On the cyclophilin-like domain-containing protein of Hexamita inflata, the surface covered by this nanobody consists mainly of a loop bearing aromatic side chains and a short, largely hydrophobic strand. All structures and effects described here come from a computational model and, though plausible, have not been verified by measurement.

Target sequence: MSIHIYSNKNDYLVAELLSVADKTANIQIHNIDQSLEARSVPIEELIPLCSGKDALPKGTKVLAMWFDDQSAMYCINYYEAELVYDYNPGASFSVQLKFGQANKNQIVDVRTVALM

Starting nanobody: QVQLVESGGGVVQPGRSLRLSCAASGSLSDMEFIGWYRQAPGKQRELVASINQLYDYINYADSVKGRFTISRDNSKNTMYLQMNSLKPEDTAVYYCYALDPSDLLLLLDFQERYWGQGTQVTVSS

Structure prediction before any mutation:
Amino acid sequence: MSIHIYSNKNDYLVAELLSVADKTANIQIHNIDQSLEARSVPIEELIPLCSGKDALPKGTKVLAMWFDDQSAMYCINYYEAELVYDYNPGASFSVQLKFGQANKNQIVDVRTVALM
Amino acid sequence: QVQLVESGGGVVQPGRSLRLSCAASGSLSDMEFIGWYRQAPGKQRELVASINQLYDYINYADSVKGRFTISRDNSKNTMYLQMNSLKPEDTAVYYCYALDPSDLLLLLDFQERYWGQGTQVTVSS
């Protein structure tokens, strides 16, 4: 089973890919309220996480986890971000990300990030 | 389980310095985030400084940048907050904080946060 990102109209949600048949993916969506939702969707609506094997230039738009200072926890859903520096595969999987209006950058493993 | 205990708070005059310590009962170096939050009377708890130990970056609240420094000593299983050029606005109860390392599946379930009991810092004439 693998993790993908499922975009509904308002949010980027974490989805576990349970099975695939005839280009249809059976997924379990993790909603913001922590409820689990089973759904069947076309596989092309899922966004996979990066493998970490490809270079990504500075400014690449991605989806990533955001650490919320107020709650002192990572949010369950994903947010839009962009790379602050080039990512080159090899020595490290770390990427520095800028999120929207946030006044700080965060560093994550590129393999937890999804390309938009 | 990790227990966190703060020390080093007190009453000081504006412009002076204090150093807070936070001793951990479990391995502090195994935590993903460690840091300091503060809460003044009638206000919400706010971040002061944090270290992401997995990726070795430090984050400071804008109000303390250049005046406060977070650090750790793994051999003593202790983190510190050096507070220079203290202002009356820094008066608060200061809490040390830690977050367990997480993987994506743990984030989907429940993240475990640990908080100290707090130490009072009062900056006044």

Numbering runs sequentially along each chain and follows no antibody scheme. At the outset, the nanobody's CDR1, CDR3 and framework gather around the target loop from Phe67 to Tyr74, while CDR2 rests on the target strand from Ile107 to Asp109. Each mutant is made from the current lead, the best design up to that point.

## Mutant 1: positions 33, 54 and 55

In essence, Phe33Arg/Leu54Arg/Tyr55Phe pushes predicted binding upward. Binder Arg33 stays against target Phe67 and hydrogen-bonds to Tyr74, while Arg54 reaches target Asp109, albeit near the like charge of Arg111. Phe55 gives up a hydrogen bond to the target backbone but extends its packing to target Phe93 and Ser94. No substitution can be credited alone, and all three pass into the current lead.

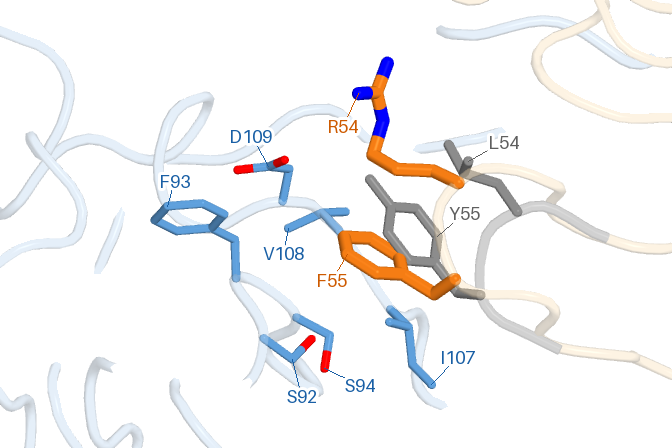
Tyr55Phe and Leu54Arg beside target Phe93, Ser94, Ile107 and Asp109, with old side chains gray, new ones orange and target residues blue. Here and below, any dashes link polar atoms that lie close in one sampled model; the text follows the consensus of the predictions, so the two can differ.

## Mutant 2: position 99

The modeled complex suggests that Leu99Ala loosens binding relative to the current lead. This CDR3 leucine lies against target Tyr74, whereas alanine makes no lasting contact, probably because a methyl group cannot span the gap. Leucine stays.

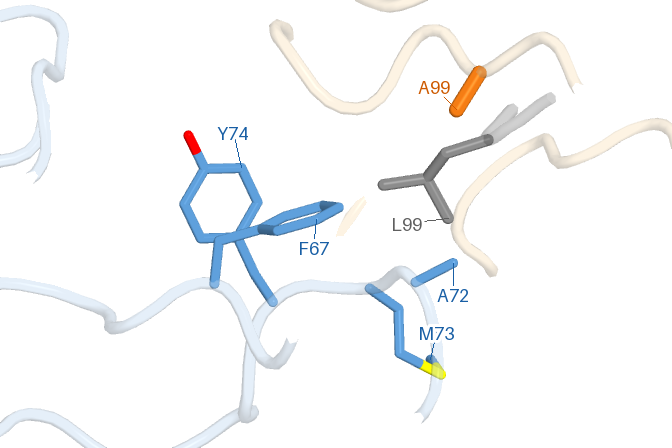
Leu99Ala with target Phe67, Ala72, Met73 and Tyr74.

## Mutant 3: positions 52, 97 and 111

Asn52Trp/Tyr97Met/Gln111Phe counts as a heavy loss for predicted binding. In the current lead, Asn52 grazes target Tyr74 and Ile107, Tyr97 rests on target Ala72, and Gln111 hydrogen-bonds to the backbone of target Tyr74. The mutant cannot be placed reliably on the target, so crowding by tryptophan and loss of the glutamine's bond are only possible causes. It is discarded.

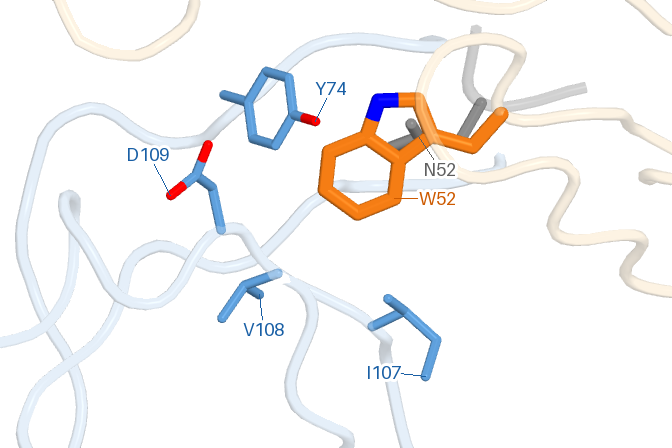
Asn52Trp with target Tyr74, Ile107, Val108 and Asp109.

## Mutant 4: position 109

At first reading, the binder substitution Asp109Leu seems to help predicted binding. This CDR3 aspartate sits near the like charge of target Glu16, whereas leucine packs against target Met1, Ile3, Glu16 and His30. The gain plausibly combines relief of repulsion with burial of nonpolar surface, and Leu109 joins the current lead.

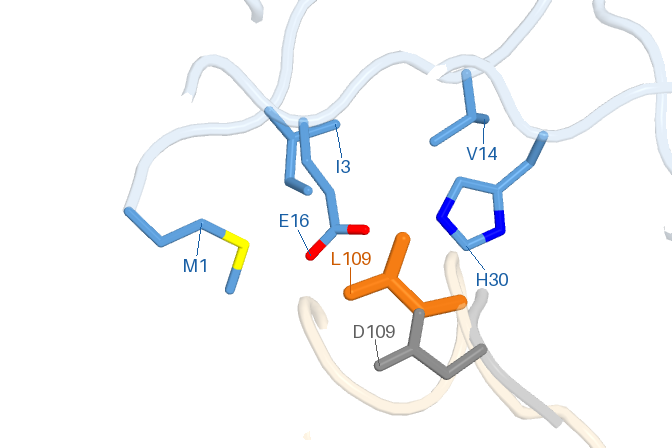
Binder Asp109Leu with target Met1, Ile3, Glu16 and His30.

## Mutant 5: position 104

With Leu104Ile under evaluation, the resulting nanobody is predicted to bind about as tightly as the current lead. Both isomers touch target Asp109, Arg111 and Thr112, suggesting that the position of the branch matters little here. Leucine is retained.

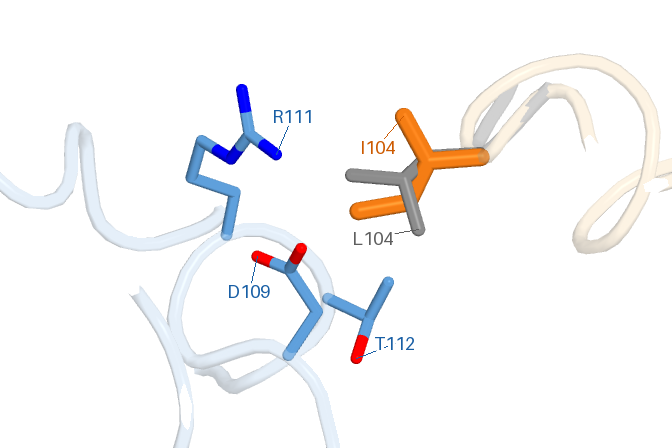
Leu104Ile with target Asp109, Arg111 and Thr112.

## Mutant 6: positions 33, 53 and 107

Introduce Arg33Phe/Gln53Asn/Leu107Arg and the result is a steep decline in predicted binding. Phe33 still touches target Phe67 and Tyr74 but cannot form the arginine's hydrogen bond. Binder residue 53 remains out of contact, and Arg107 replaces leucine against target Tyr74. The lost bond or the cost of partly burying a charge may be responsible; none of the three is kept.

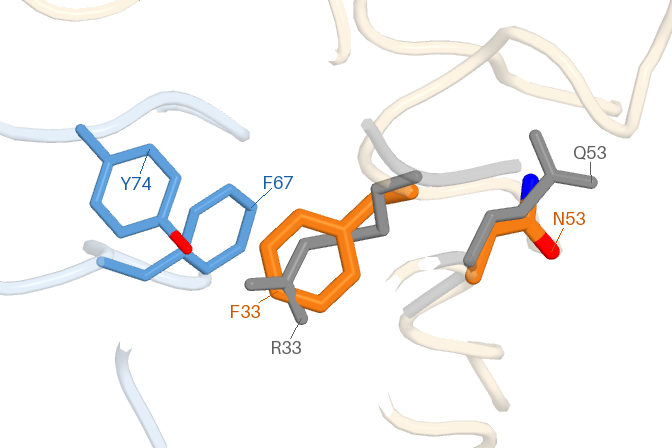
Arg33Phe and Gln53Asn with target Phe67 and Tyr74.

## Mutant 7: position 54

Arg54His leaves predicted binding essentially where it stands. In CDR2, histidine exchanges packing against target Asp109 for a hydrogen bond to it and avoids the like-charge pairing with target Arg111. The two arrangements appear comparable, and arginine remains.

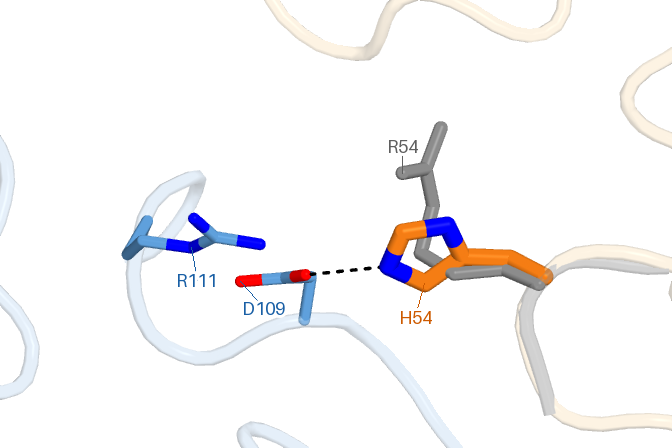
Arg54His with target Asp109 and Arg111.

## Mutant 8: positions 104, 109 and 111

The model indicates that Leu104Lys/Leu109Arg/Gln111Tyr weakens binding relative to the current lead. Both leucines are seated on the target, but neither charged replacement holds a contact. Tyr111 stays against target Met73 and Tyr74 without the backbone hydrogen bond. Any of these losses could contribute, and the mutant is set aside.

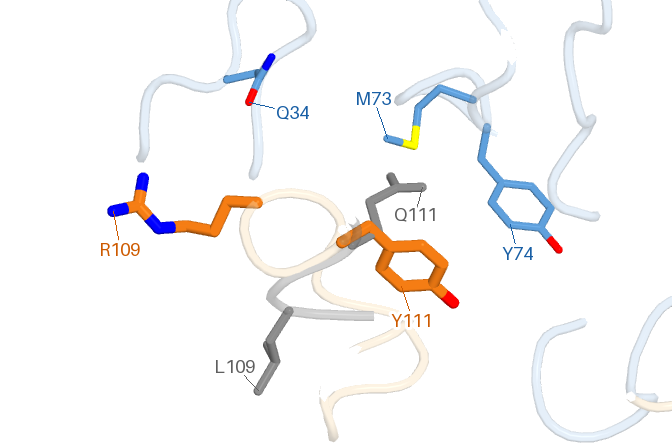
Leu109Arg and Gln111Tyr with target Gln34, Met73 and Tyr74, the old binder superimposed on the new pose.

## Mutant 9: position 111

Gln111Trp can be called a setback for predicted binding. Tryptophan keeps contact with target Met73 but loses both the packing on Tyr74 and the bond to its backbone. This single substitution suggests that a slender, well-placed amide is worth more here than aromatic bulk. Glutamine stays.

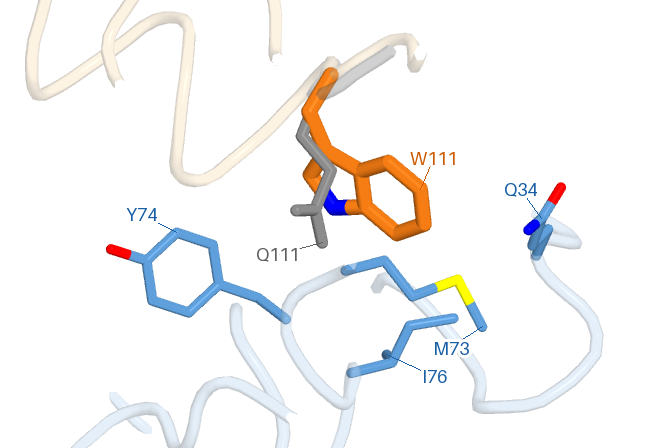
Gln111Trp with target Gln34, Met73, Tyr74 and Ile76.

## Mutant 10: position 108

On brief inspection, Leu108Val seems neutral for predicted binding. Valine keeps target Met65 and Thr112 and trades Tyr78 for Ile3 and Val14, so one set of hydrophobic contacts apparently compensates for another. The current lead is unchanged.

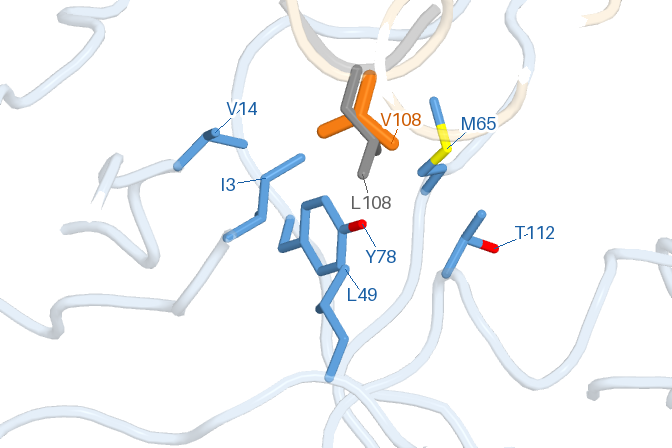
Leu108Val with target Ile3, Val14, Met65, Tyr78 and Thr112.

## Mutant 11: positions 32, 52 and 105

The test of Glu32Tyr/Asn52Tyr/Leu105Val yields a nanobody expected to bind about as well as the current lead. Tyr32 touches target Tyr74 without the glutamate's hydrogen bond, Tyr52 only skims the target, as asparagine does, and Val105 preserves the contact with target Ile3. These positions seem to allow some latitude, but nothing is carried forward.

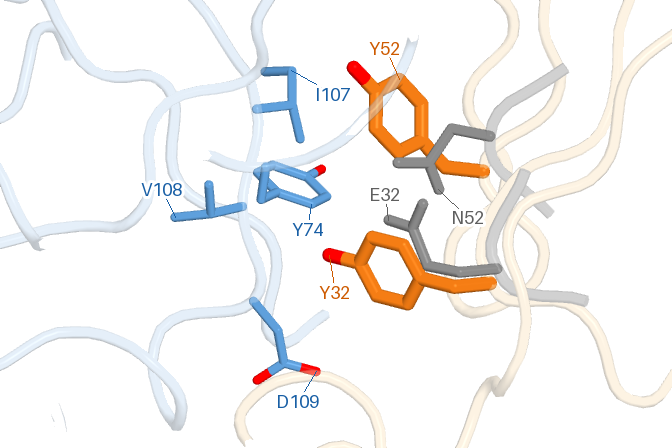
Glu32Tyr and Asn52Tyr with target Tyr74, Ile107, Val108 and Asp109.

## Mutant 12: positions 28, 32 and 57

Introducing Leu28Ile/Glu32Asp/Tyr57Ile brings no appreciable shift in predicted binding. Binder residue 28 stays off the interface, the shorter Asp32 nearly withdraws from target Tyr74, and Ile57 takes over the packing on target Ile107. The Glu32 hydrogen bond again looks dispensable, and the current lead stands.

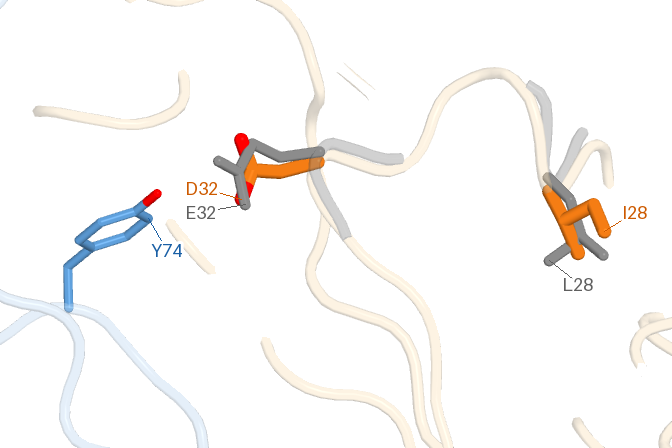
Glu32Asp and Leu28Ile with target Tyr74.

## Mutant 13: positions 97, 105 and 109

Put simply, Tyr97Glu/Leu105Tyr/Leu109Asp drives predicted binding sharply downward. Glu97 sets a charge against target Ala72, Tyr105 leaves target Ile3 and merely brushes Met1, and binder Asp109 loses the leucine's contacts. Reversing the substitution of mutant 4 probably contributes, although the other two may add to the damage. All are rejected.

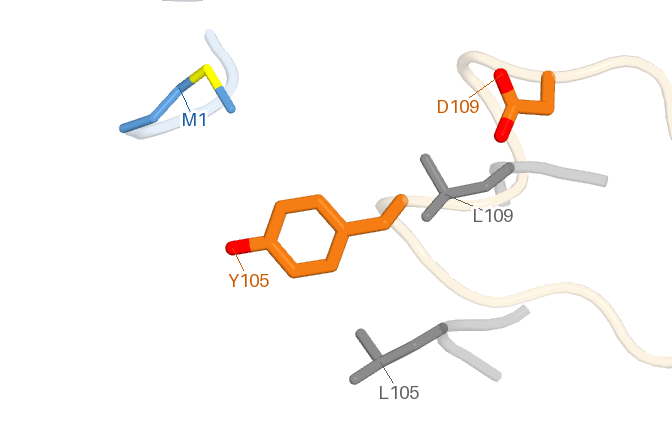
Leu109Asp and Leu105Tyr with target Met1, the old binder superimposed on the new pose.

## Mutant 14: position 110

According to the modeled complex, Phe110Asn leaves binding about level with the current lead. Neither side chain holds a contact with the target, which likely explains why so different a residue is tolerated. Phenylalanine is retained.

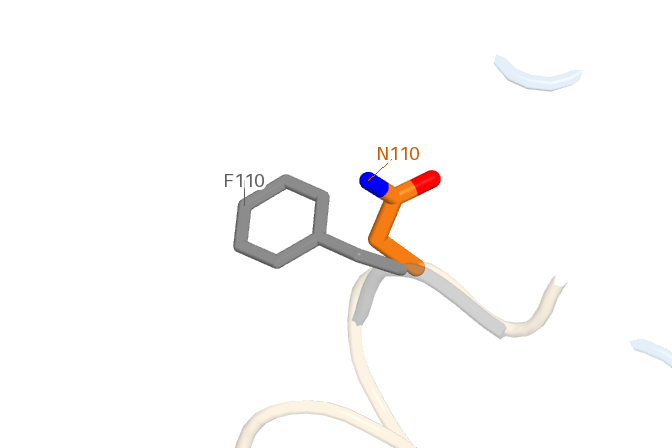
Phe110Asn, with no target residue near enough to be drawn.

## Mutant 15: positions 33, 105 and 113

Arg33His/Leu105Glu/Arg113Asn rates as a gain for predicted binding. His33 keeps the contact with target Phe67 and the hydrogen bond to Tyr74, and now also packs against that tyrosine. Glu105 stays on target Ile3 while adding a hydrogen bond to Ser2. Asn113 gives up packing on target Ala72 and Met73 but bonds to the backbone of Ala72 as well as Ser71.

Elsewhere, binder Arg54 forms a salt bridge with target Asp109, and binder Glu32 leaves target Tyr74. Better-matched polar contacts may explain the gain, though their shares cannot be separated. All three substitutions enter the current lead.

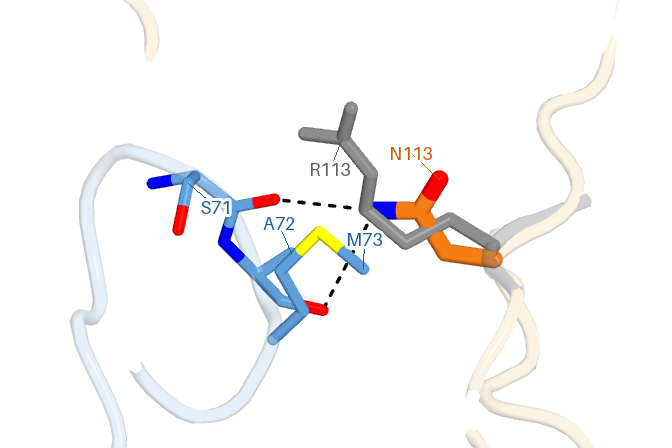
Arg113Asn with target Ser71, Ala72 and Met73.

## Mutant 16: position 99

In short, Leu99Asp seems to hurt predicted binding severely. Leucine covers target Met73 and Tyr74, whereas aspartate scarcely reaches Phe67, and the binder's His33 hydrogen bond and Arg54 salt bridge also disappear. Alanine's smaller penalty, on an earlier lead, suggests that a carboxylate here costs more than lost packing alone. Leucine stays.

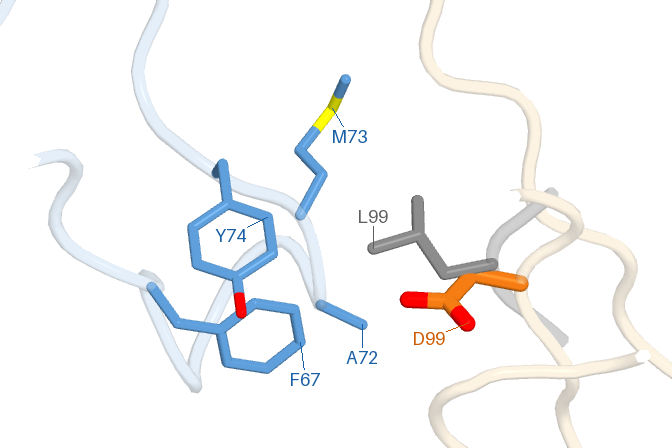
Leu99Asp with target Phe67, Ala72, Met73 and Tyr74.

## The resulting interface

The best design overall is mutant 15, predicted to bind far better than the starting nanobody. It carries Phe33His/Leu54Arg/Tyr55Phe/Leu105Glu/Asp109Leu/Arg113Asn.

Final sequence: QVQLVESGGGVVQPGRSLRLSCAASGSLSDMEHIGWYRQAPGKQRELVASINQRFDYINYADSVKGRFTISRDNSKNTMYLQMNSLKPEDTAVYYCYALDPSDLELLLLFQENYWGQGTQVTVSS

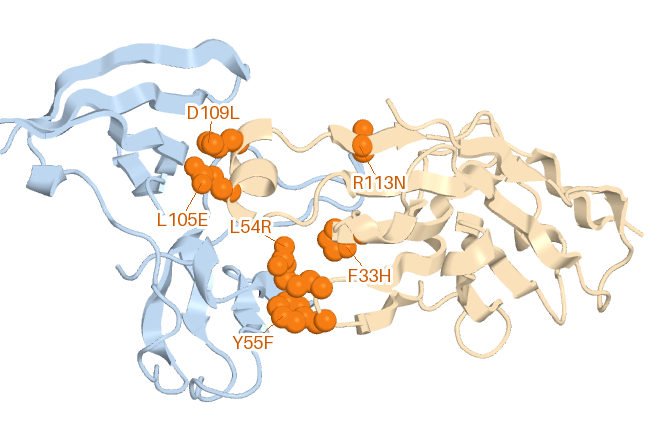
The whole final complex, with the target pale blue, the binder pale orange and side chains that differ from the start as orange spheres.

The predictions favor a binder that surrounds the target's Tyr74 loop with nonpolar packing and hydrogen bonds. Single substitutions give the clearest support to leucine at binder position 99 and glutamine at 111 on that loop, and to leucine at 109 beside target Ile3 and Glu16. Support for His33, Arg54, Phe55, Glu105 and Asn113 comes only from combined changes, and histidine serves about equally at 54. Binder positions 104 and 108 accept the alternative branched aliphatic residues tried.

The predictions disfavor a small or acidic residue at binder position 99, an aspartate at 109, and an aromatic ring in place of the amide at 111. Positive charges replacing the CDR3 leucines at 104, 107 and 109, and replacements of Tyr97, occur only in unfavorable combinations and are best treated with caution.